The starting design is an antibody Fv whose phenylalanine-rich CDR-H3 sits among the helices and strands of its target, a nuclear transport factor 2 family protein from an unclassified Streptomyces.

Target: MSDENRNIVRQALATLLETGSTEALAPLLSEGFTHHRPGGITSTKAEWLAAVEAAIAPTAGMEVGIDHLLADGDHVVVHSRRGLPDGGPEIVVVDLWRVEQGLIAEGWEVIEPVARAAANLSWWEPDAG

Starting design: VH: QVQLVQSGAEVKKPGASVKVSCKASGYNFTDFAIHWVRQAPGQGLEWMGWISAYNGYTNFAQIFQGRVTLTRDTSISTAYMDLNRLKSDDTAVYYCARLLQLFGFFFFSIMDVWGAGTTVTVSS VL: DIQMTQSPSSLSASVGDRVTITCQASQDIGINLNWYQQQPGKAPKLLIYDADTLDTGVPSRFSGSGSGTDFTFTISSLQPEDIGTYYCQQSYRGHTFGGGTKLEIK

Structure prediction before any mutation:
Amino acid sequence: MSDENRNIVRQALATLLETGSTEALAPLLSEGFTHHRPGGITSTKAEWLAAVEAAIAPTAGMEVGIDHLLADGDHVVVHSRRGLPDGGPEIVVVDLWRVEQGLIAEGWEVIEPVARAAANLSWWEPDAG
Amino acid sequence: QVQLVQSGAEVKKPGASVKVSCKASGYNFTDFAIHWVRQAPGQGLEWMGWISAYNGYTNFAQIFQGRVTLTRDTSISTAYMDLNRLKSDDTAVYYCARLLQLFGFFFFSIMDVWGAGTTVTVSS
Amino acid sequence: DIQMTQSPSSLSASVGDRVTITCQASQDIGINLNWYQQQPGKAPKLLIYDADTLDTGVPSRFSGSGSGTDFTFTISSLQPEDIGTYYCQQSYRGHTFGGGTKLEIK
């Protein structure tokens, strides 16, 4: 994706944050856009954009660091660390995006709270009861 | 139009405190963090810390822990930086800057709008 | 805090020259590096974000590259209006700046 396209997206998102309206962001997503999270949780374009709007203020000032940005064909993987603004623990996020005909068509997101990562390994070490 | 307007120049003596204001306009104040950056005469930029305009959570560079207090008043869209126990080497221009950051497909974290700066002079 | 080592601290070049400035981070910061220009008497202005992406309206003679700990900023053909001080800034953890590179025209 070109620098010009990245800046168009950046300006659209700045407009979203400044106004609270997804009008500038919505055209970047396909009409059939679908977003997924573990447990079979699926959001339509409208539902996902509404969730984005609701998250703006609570995440103001959240630290975001990209550890890896990888692309292969139509898919982009973003592996990031995020520091929550309320002094909560860091989270690790993996976002997988599928692009089709220049639009974002589908997304998958996995979130792992860093403070609880060790507890998630119990299935590898099942001897403790 | 989006802008950050800072309070005027201050002259202080060693040991005093200073409070610099940063009033935001043209955008929804609670949706962004405000960062504070200073620049001593002839020196580079030094990041001091940030405040969430939404809930007031703060984070500071280690060297400023215990000397700087960041606050905000959402009713007037204004952030404040208080620096206490001033020393002559605190003489600097103090900037506020809005942090623009994003999640999802396009990640960035940039200071996209800056105030014009507030000169604080500490002299005996 | 993550330390950013920027070099050179000052640089003098002629119009049309290729200019290169480097930054080194004290730890792996991925691509989380921005470049700012500060002209005398003004607040800093963003030029490049995420190591290599030019901000809107920034001329194509500016470019950035790198990842991990080593980053490079280049002006392919120096122009008179490019005078000022250039700063790298990491955004991986905190927002620390490099020491700056003062660019002067011969």
């Amino acid at each position: 994706m070109s620098d010009e396209n990245r800046n168009i997206v950046r300006q659209a998102l700045a407009t979203l944050l400044e106004t609270g309206s997804t009008e500038a962001l919505a055209p970047l997503l396909s009409e059939g856009f679908t977003h997924h999270r573990p447990g079979g949780i699926t959001s339509t374009k409208a539902e996902w954009l509404a969730a984005v709007e609701a998250a703006i203020a609570p995440t103001a000032g959240m630290e975001v660091g990209i550890d890896h940005l990888l692309a292969d064909g139509d898919h982009v993987v973003v592996h990031s660390r995020r520091g929550l603004p309320d002094g909560g623990p860091e989270i690790v996020v993996v976002d997988l995006w599928r692009v089709e005909q220049g639009l974002i068509a589908e997304g998958w997101e996995v979130i792992e709270p860093v403070a609880r990562a060790a507890a998630n390994l119990s299935w590898w070490e099942p001897d403790a009861g | 139009q989006v802008q950050l307007v800072q309070s005027g120049a201050e002259v202080k003596k060693p040991g005093a405190s200073v409070k610099v204001s940063c009033k935001a306009s043209g955008y929804n104040f609670t949706d962004f963090a405000i960062h504070w950056v200073r620049q001593a005469p002839g020196q580079g930029l030094e990041w001091m810390g940030w405040i969430s305009a939404y809930n007031g959570y703060t984070n500071f560079a280690q060297i400023f822990q215990g000397r700087v207090t960041l606050t905000r008043d959402t009713s007037i869209s204004t952030a404040y930086m208080d620096l206490n126990r001033l020393k002559s080497d605190d003489t600097a221009v103090y900037y506020c800057a809005r942090l623009l950051q994003l999640f999802g497909f396009f990640f960035f974290s940039i200071m996209d709008v800056w105030g014009a700066g507030t000169t604080v002079t500490v002299s005996s | 805090d993550i330390q950013m080592t920027q070099s050179p601290s000052s640089l003098s070049a002629s119009v049309g020259d290729r200019v290169t400035i480097t930054c080194q981070a004290s730890q792996d910061i991925g691509i989380n590096l921005n470049w700012y220009q500060q002209q005398p008497g003004k607040a800093p202005k963003l030029l490049i974000y995420d190591a290599d992406t030019l901000d809107t309206g920034v001329p194509s003679r500016f470019s950035g590259s790198g990842s991990g700990t080593d980053f490079t900023f280049t002006i392919s053909s120096l122009q008179p209006e490019d005078i000022g001080t250039y700063y790298c800034q990491q955004s991986y953890r905190g927002h620390t700046f490099g020491g700056g590179t003062k660019l002067e025209i011969k």

All structures and outcomes here come from computation, not experiment. H: and L: mark heavy- and light-chain residues, target residues have no prefix, and numbering is sequential along each chain.

CDR-H1 lies by L17 and E18, CDR-H2 by P58 and P85, and the light chain by R6, R10 and the strand around I66. Each mutant is made from, and compared with, the incumbent, the best design so far.

## Mutant 1

H:L100 touches R10 and A14, H:F105 meets hydrophobic residues including W97 and I104, and the L:L54 backbone hydrogen-bonds to D3 and N7. In which direction does H:L100H/H:F105L/L:L54I shift affinity?

Prediction: Sharply downward. No reliable pose emerges, and no single substitution can be blamed.

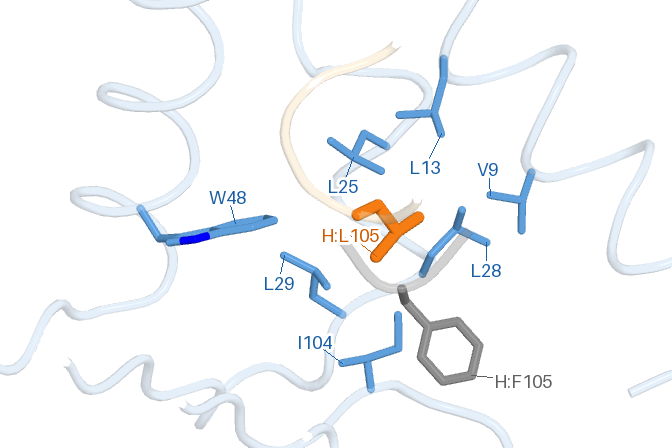
H:F105L overlaid on the earlier pose near L25, W48 and I104, with the old side chain gray, the new orange and target residues blue. Dashes in these pictures mark polar contacts in a single prediction; the text counts only contacts that most of the models share.

## Mutant 2

H:F32 rests on L17 and E18, while H:N59 has no steady partner. Would H:F32I/H:N59Y tighten or loosen the grip?

Prediction: Loosen it greatly. The pose is uncertain, so contacts cannot explain why.

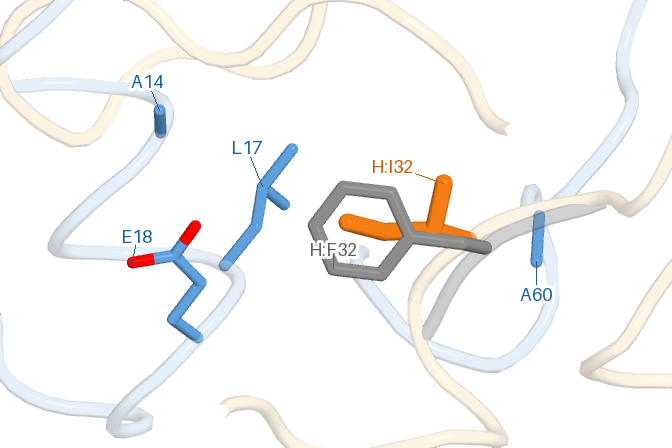
H:F32I overlaid on the earlier pose near L17 and E18.

## Mutant 3

H:G104 grazes V78, R82, D95 and W97. Would you expect H:G104P to help engagement?

Prediction: No, it should hinder engagement severely. The binder finds no convincing placement; proline may restrict the loop unfavorably in this background.

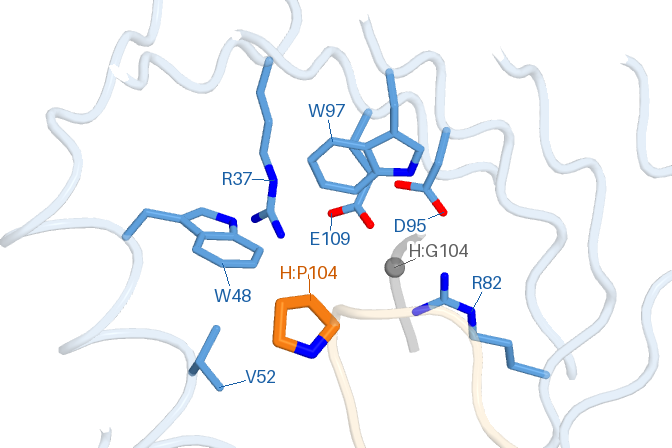
H:G104P overlaid on the earlier pose near W48, R82 and W97.

## Mutant 4

H:F105 contacts M1, V76, W97, V99 and I104. Is binding better after H:F105L alone, or not?

Prediction: Not; it is worse. Leucine may fill this site less well in the starting design, but the pose is too uncertain to tell.

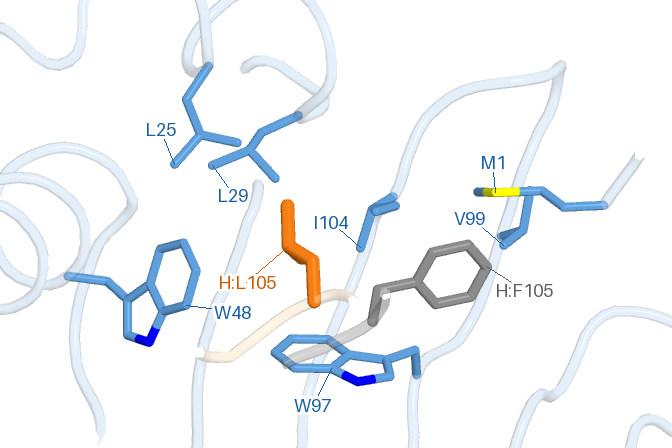
H:F105L near M1, W97, V99 and I104.

## Mutant 5

H:R98 forms a salt bridge with E18, and H:F103 touches T59, M62, V64 and R82. What is the impact of H:R98N/H:F103D on binding strength?

Prediction: It decreases sharply, with no dependable pose. Losing the bridge or burying a carboxylate could be responsible.

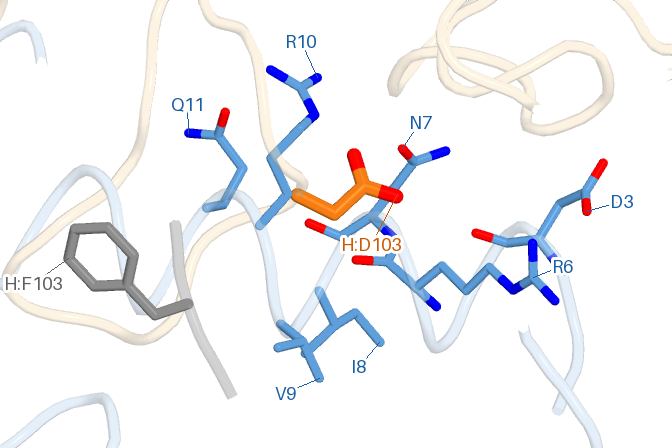
H:F103D overlaid on the earlier pose, with R6, N7 and R10 drawn.

## Mutant 6

H:N55 brushes P85 and D86. Is H:N55Q affinity-enhancing, affinity-reducing or neutral?

Prediction: Affinity-reducing. The amide side chain grows by only one carbon, and the unreliable pose offers no explanation.

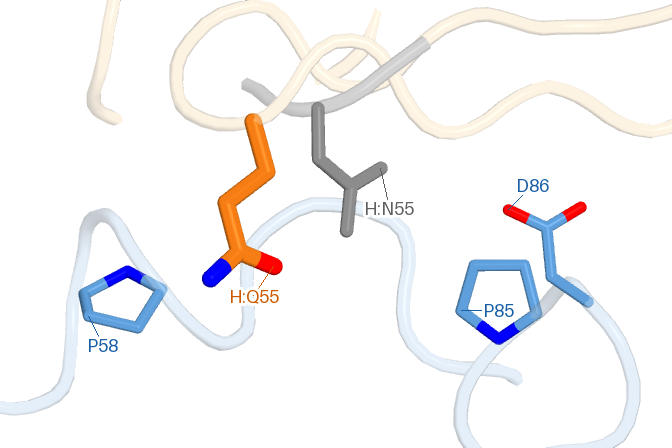
H:N55Q near P58, P85 and D86.

## Mutant 7

The starting design is still the incumbent, and its CDR-L1 residue L:G30 just reaches I66. Which way does L:G30S shift affinity?

Prediction: Upward, making this the incumbent. Serine hydrogen-bonds to the backbone of I66 and D67 and rests against D67. Its small hydroxyl probably secures the loop to exposed backbone on this strand. Some CDR-H3 contacts also rearrange.

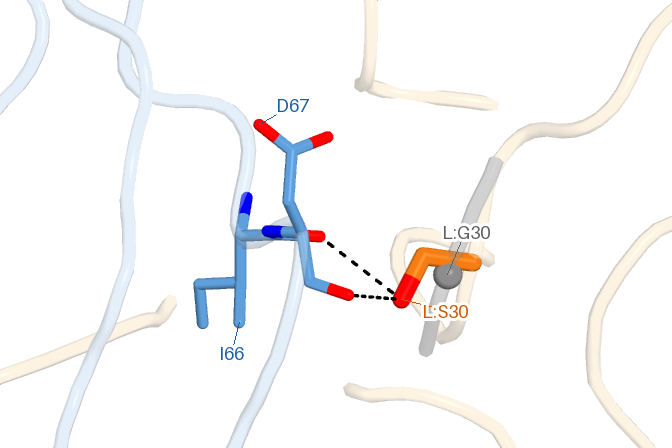
L:G30S beside I66 and D67.

## Mutant 8

H:F106 now lies against V9 and L13. Would H:F106I tighten or loosen the grip?

Prediction: Likely neither, so the incumbent stays. Isoleucine keeps both contacts and adds V78, suggesting that hydrophobic bulk suffices without a ring.

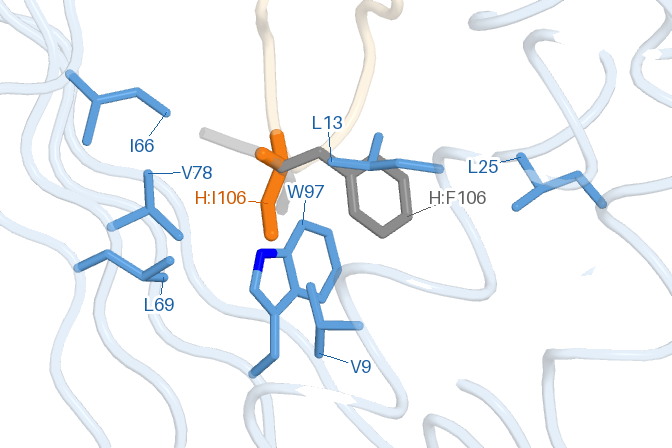
H:F106I near V9, L13 and V78.

## Mutant 9

H:Y27 in CDR-H1 skims E18, and L:D55 in CDR-L2 forms a salt bridge with R10. Would you expect H:Y27Q/L:D55T to help engagement?

Prediction: No, engagement seems unaffected, and neither substitution is kept. Glutamine has no stable contact, and threonine gives up the bridge and only grazes E18. New packing between L:T56 and E18 may compensate.

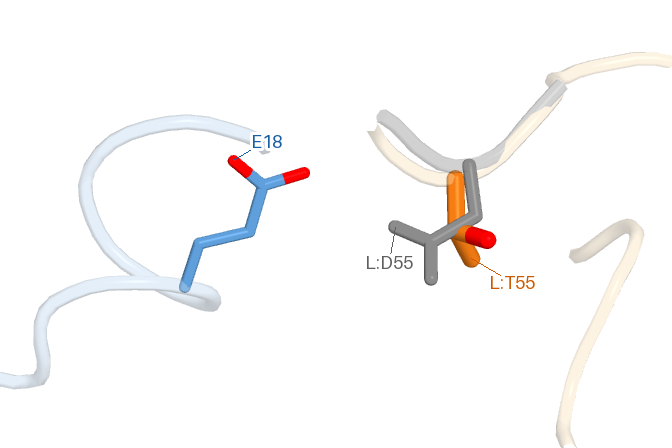
L:D55T near E18, with the old binder overlaid on the new pose.

## Mutant 10

H:F103 sits against A55, T59 and M62. Is binding better after H:F103R, or not?

Prediction: Not better; it is about unchanged, and phenylalanine stays. Arginine hydrogen-bonds to T59 and the I56 backbone, apparently offsetting the lost packing.

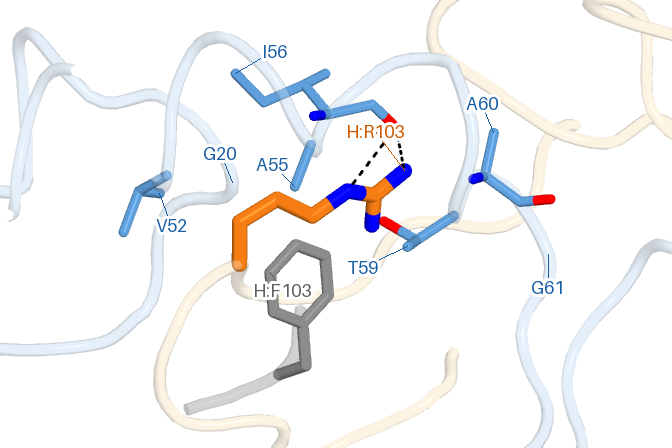
H:F103R near I56 and T59, with the old binder overlaid on the new pose.

## Mutant 11

H:G104 lightly contacts R82, D95, W97 and E109. How does H:G104E affect binding strength?

Prediction: It is essentially unaffected, and the incumbent holds. Glutamate gains a salt bridge with R37 and packing against W48 and V52. Repulsion from E109 and loss of the L:D52 bridge to R6 may cancel these gains.

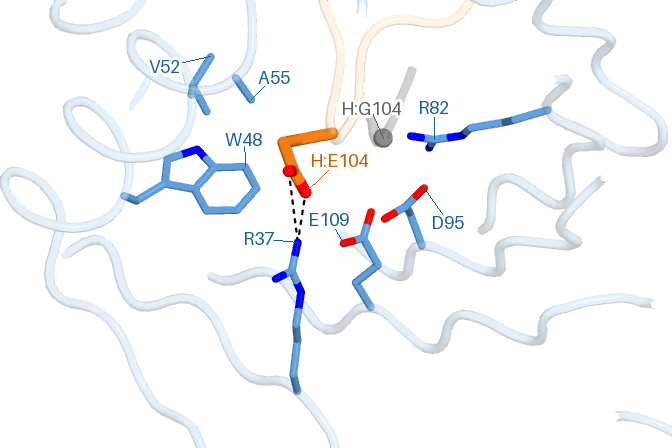
H:G104E among R37, W48, V52 and E109.

## Mutant 12

H:N28 brushes L17, H:N55 grazes D86, and H:G104 retains its light contacts. How would you classify H:N28T/H:N55Q/H:G104P: affinity-enhancing, affinity-reducing or neutral?

Prediction: Affinity-enhancing, and all three carry forward. H:T28 has no steady partner, H:Q55 meets P58, and H:P104 nestles against W48 and V52. Neighboring H:F103 gains V52 and I56.

Two of these substitutions are harmful alone in the starting design, so context seems to matter. Proline may now shape the loop to fit the helix, though no substitution can take sole credit.

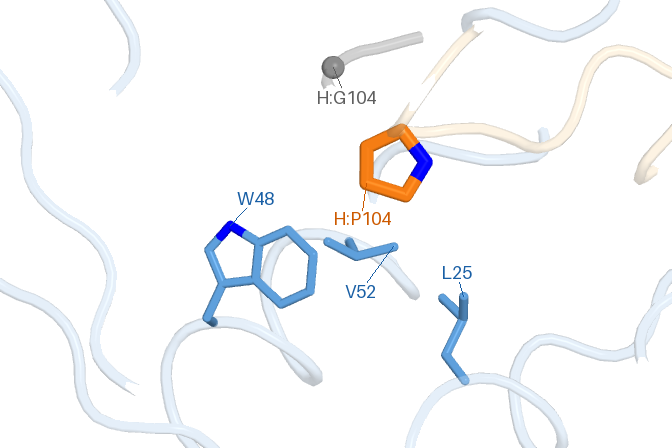
H:G104P near W48 and V52, with the old binder overlaid on the new pose.

## Mutant 13

H:D31 in CDR-H1 touches I56, while H:F105 now contacts L13, L25, W48, W97 and I104. In which direction does H:D31H/H:F105L shift affinity?

Prediction: Upward, giving a new incumbent. Histidine covers I56 and A57, leucine retains L25, W97 and I104, and H:L102 gains L25. Histidine may suit that nonpolar patch better than aspartate does. Leucine, harmful in the starting design, may now fit or simply be offset by its partner.

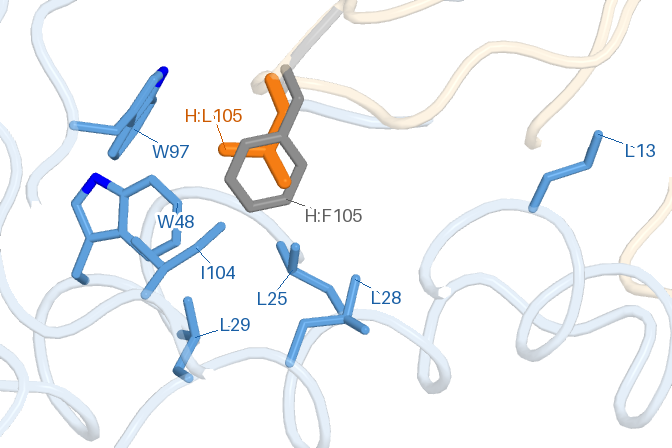
H:F105L near L25, W97 and I104.

## Mutant 14

H:L105 contacts L25, W97 and I104, and L:D55 skims L13 and L17. L:R93 in CDR-L3 bridges to E90 while lying against like-charged R81. Would H:L105W/L:D55R/L:R93V tighten or loosen the grip?

Prediction: Loosen it, so none is kept. The pose shifts, with tryptophan meeting H35, W48, V52 and W97, and H:P104 losing W48. Arginine only grazes E18, and valine R81. Crowding or the lost E90 bridge could explain the drop.

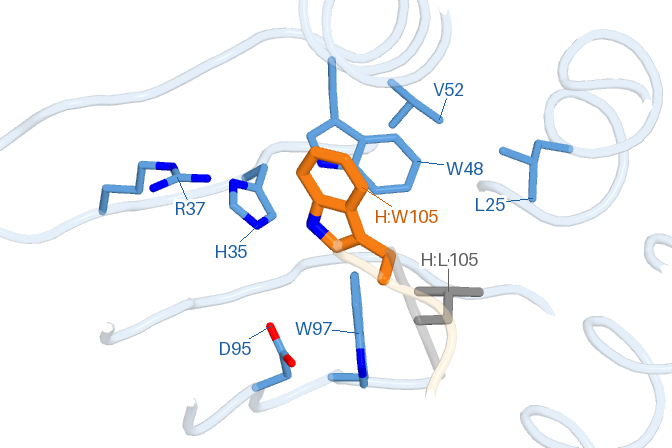
H:L105W among H35, W48, V52 and W97.

## Mutant 15

L:S30 hydrogen-bonds to the backbone of I66 and D67. Would you expect L:S30W to help engagement?

Prediction: No, it should hinder engagement, and serine stays. Tryptophan touches D67 but loses both bonds, and L:Y92 loses its packing there. Bulk seems a poor replacement for the hydroxyl.

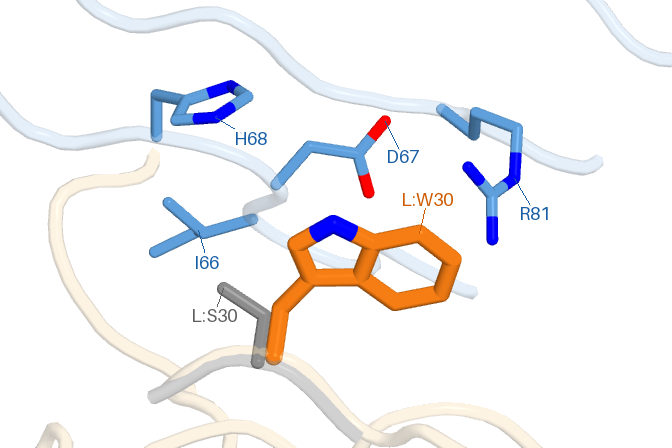
L:S30W beside I66 and D67.

## Mutant 16

H:F103 spans V52, A55, I56 and T59. Is binding better after H:F103L, or not?

Prediction: Not; it is worse, and the incumbent stands. Leucine gains a backbone hydrogen bond to R82 but keeps only A55 and T59. It probably lacks the reach of phenylalanine or arginine.

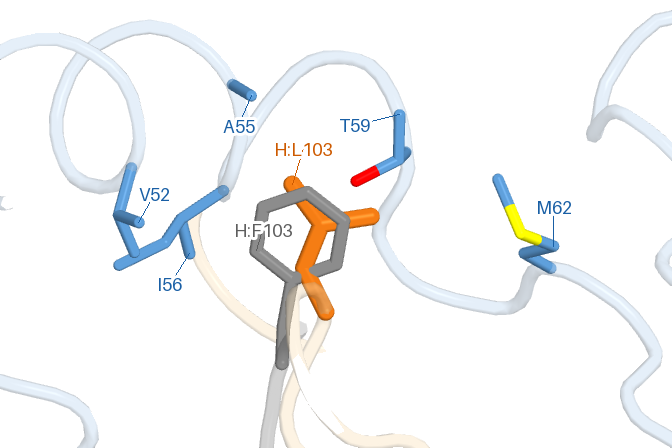
H:F103L near V52, A55, I56 and T59.

## Mutant 17

H:L102 rests on L16 and L25. What does H:L102F do to binding strength?

Prediction: It leaves it about the same, so leucine stays. Phenylalanine contacts L17 and L25, but H:F103 loses V52 and I56, and H:L105 loses L25. The ring seems to fit at its neighbors' expense.

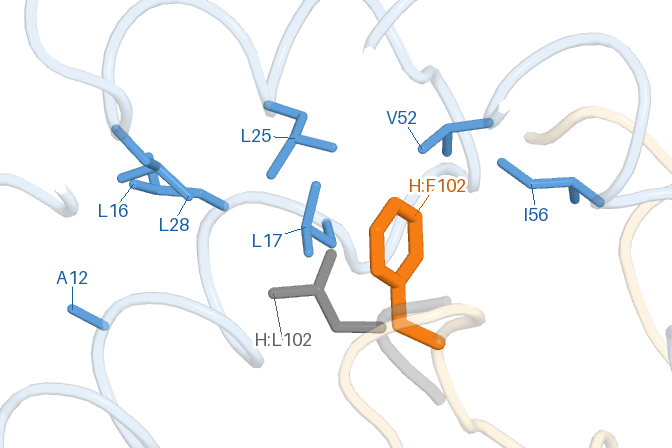
H:L102F near L16, L17 and L25.

## The resulting design

Mutant 13 is the overall best, carrying H:N28T/H:D31H/H:N55Q/H:G104P/H:F105L/L:G30S. It is predicted to bind far better than the start, with moderate confidence in the modelled interface.

Final design: VH: QVQLVQSGAEVKKPGASVKVSCKASGYTFTHFAIHWVRQAPGQGLEWMGWISAYQGYTNFAQIFQGRVTLTRDTSISTAYMDLNRLKSDDTAVYYCARLLQLFPLFFFSIMDVWGAGTTVTVSS VL: DIQMTQSPSSLSASVGDRVTITCQASQDISINLNWYQQQPGKAPKLLIYDADTLDTGVPSRFSGSGSGTDFTFTISSLQPEDIGTYYCQQSYRGHTFGGGTKLEIK

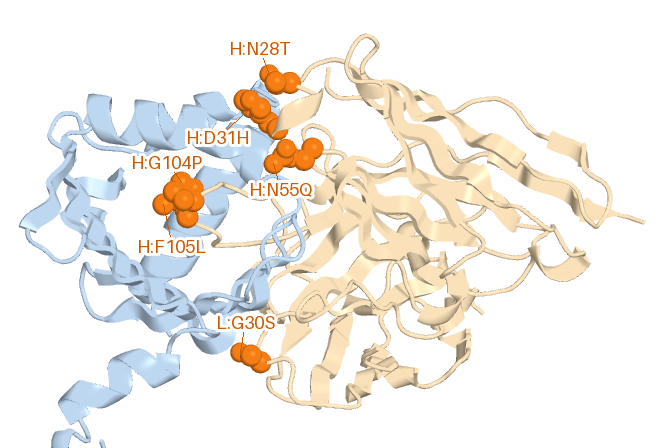
The final complex, with the target pale blue, the binder pale orange and substituted side chains as orange spheres.

## What this target wants

The predictions favor a hydrophobic CDR-H3 between the target's helices and strands. H:F103 and H:P104 cover the stretch from W48 to T59, H:L102 and H:L105 meet L25, and H:F106 through H:F108 reach M62, W97 and L13. H:103 appears to need a long side chain, while H:102 and H:106 accept aliphatic or aromatic ones.

Around this core, the models favor a small hydrogen-bonding residue at L:30, the only gain traced to a single substitution. L:N32 and L:Y92 bond to the same strand, and L:D52 and L:R93 pair with R6 and E90.

The predictions argue against tryptophan at L:30 and leucine at H:103. Aspartate at H:103, tryptophan at H:105 and loss of the E90 bridge are suspect, though seen only in combinations. H:N55Q, H:G104P and H:F105L each lower predicted affinity alone in the starting design, so they are favored only alongside the other retained substitutions.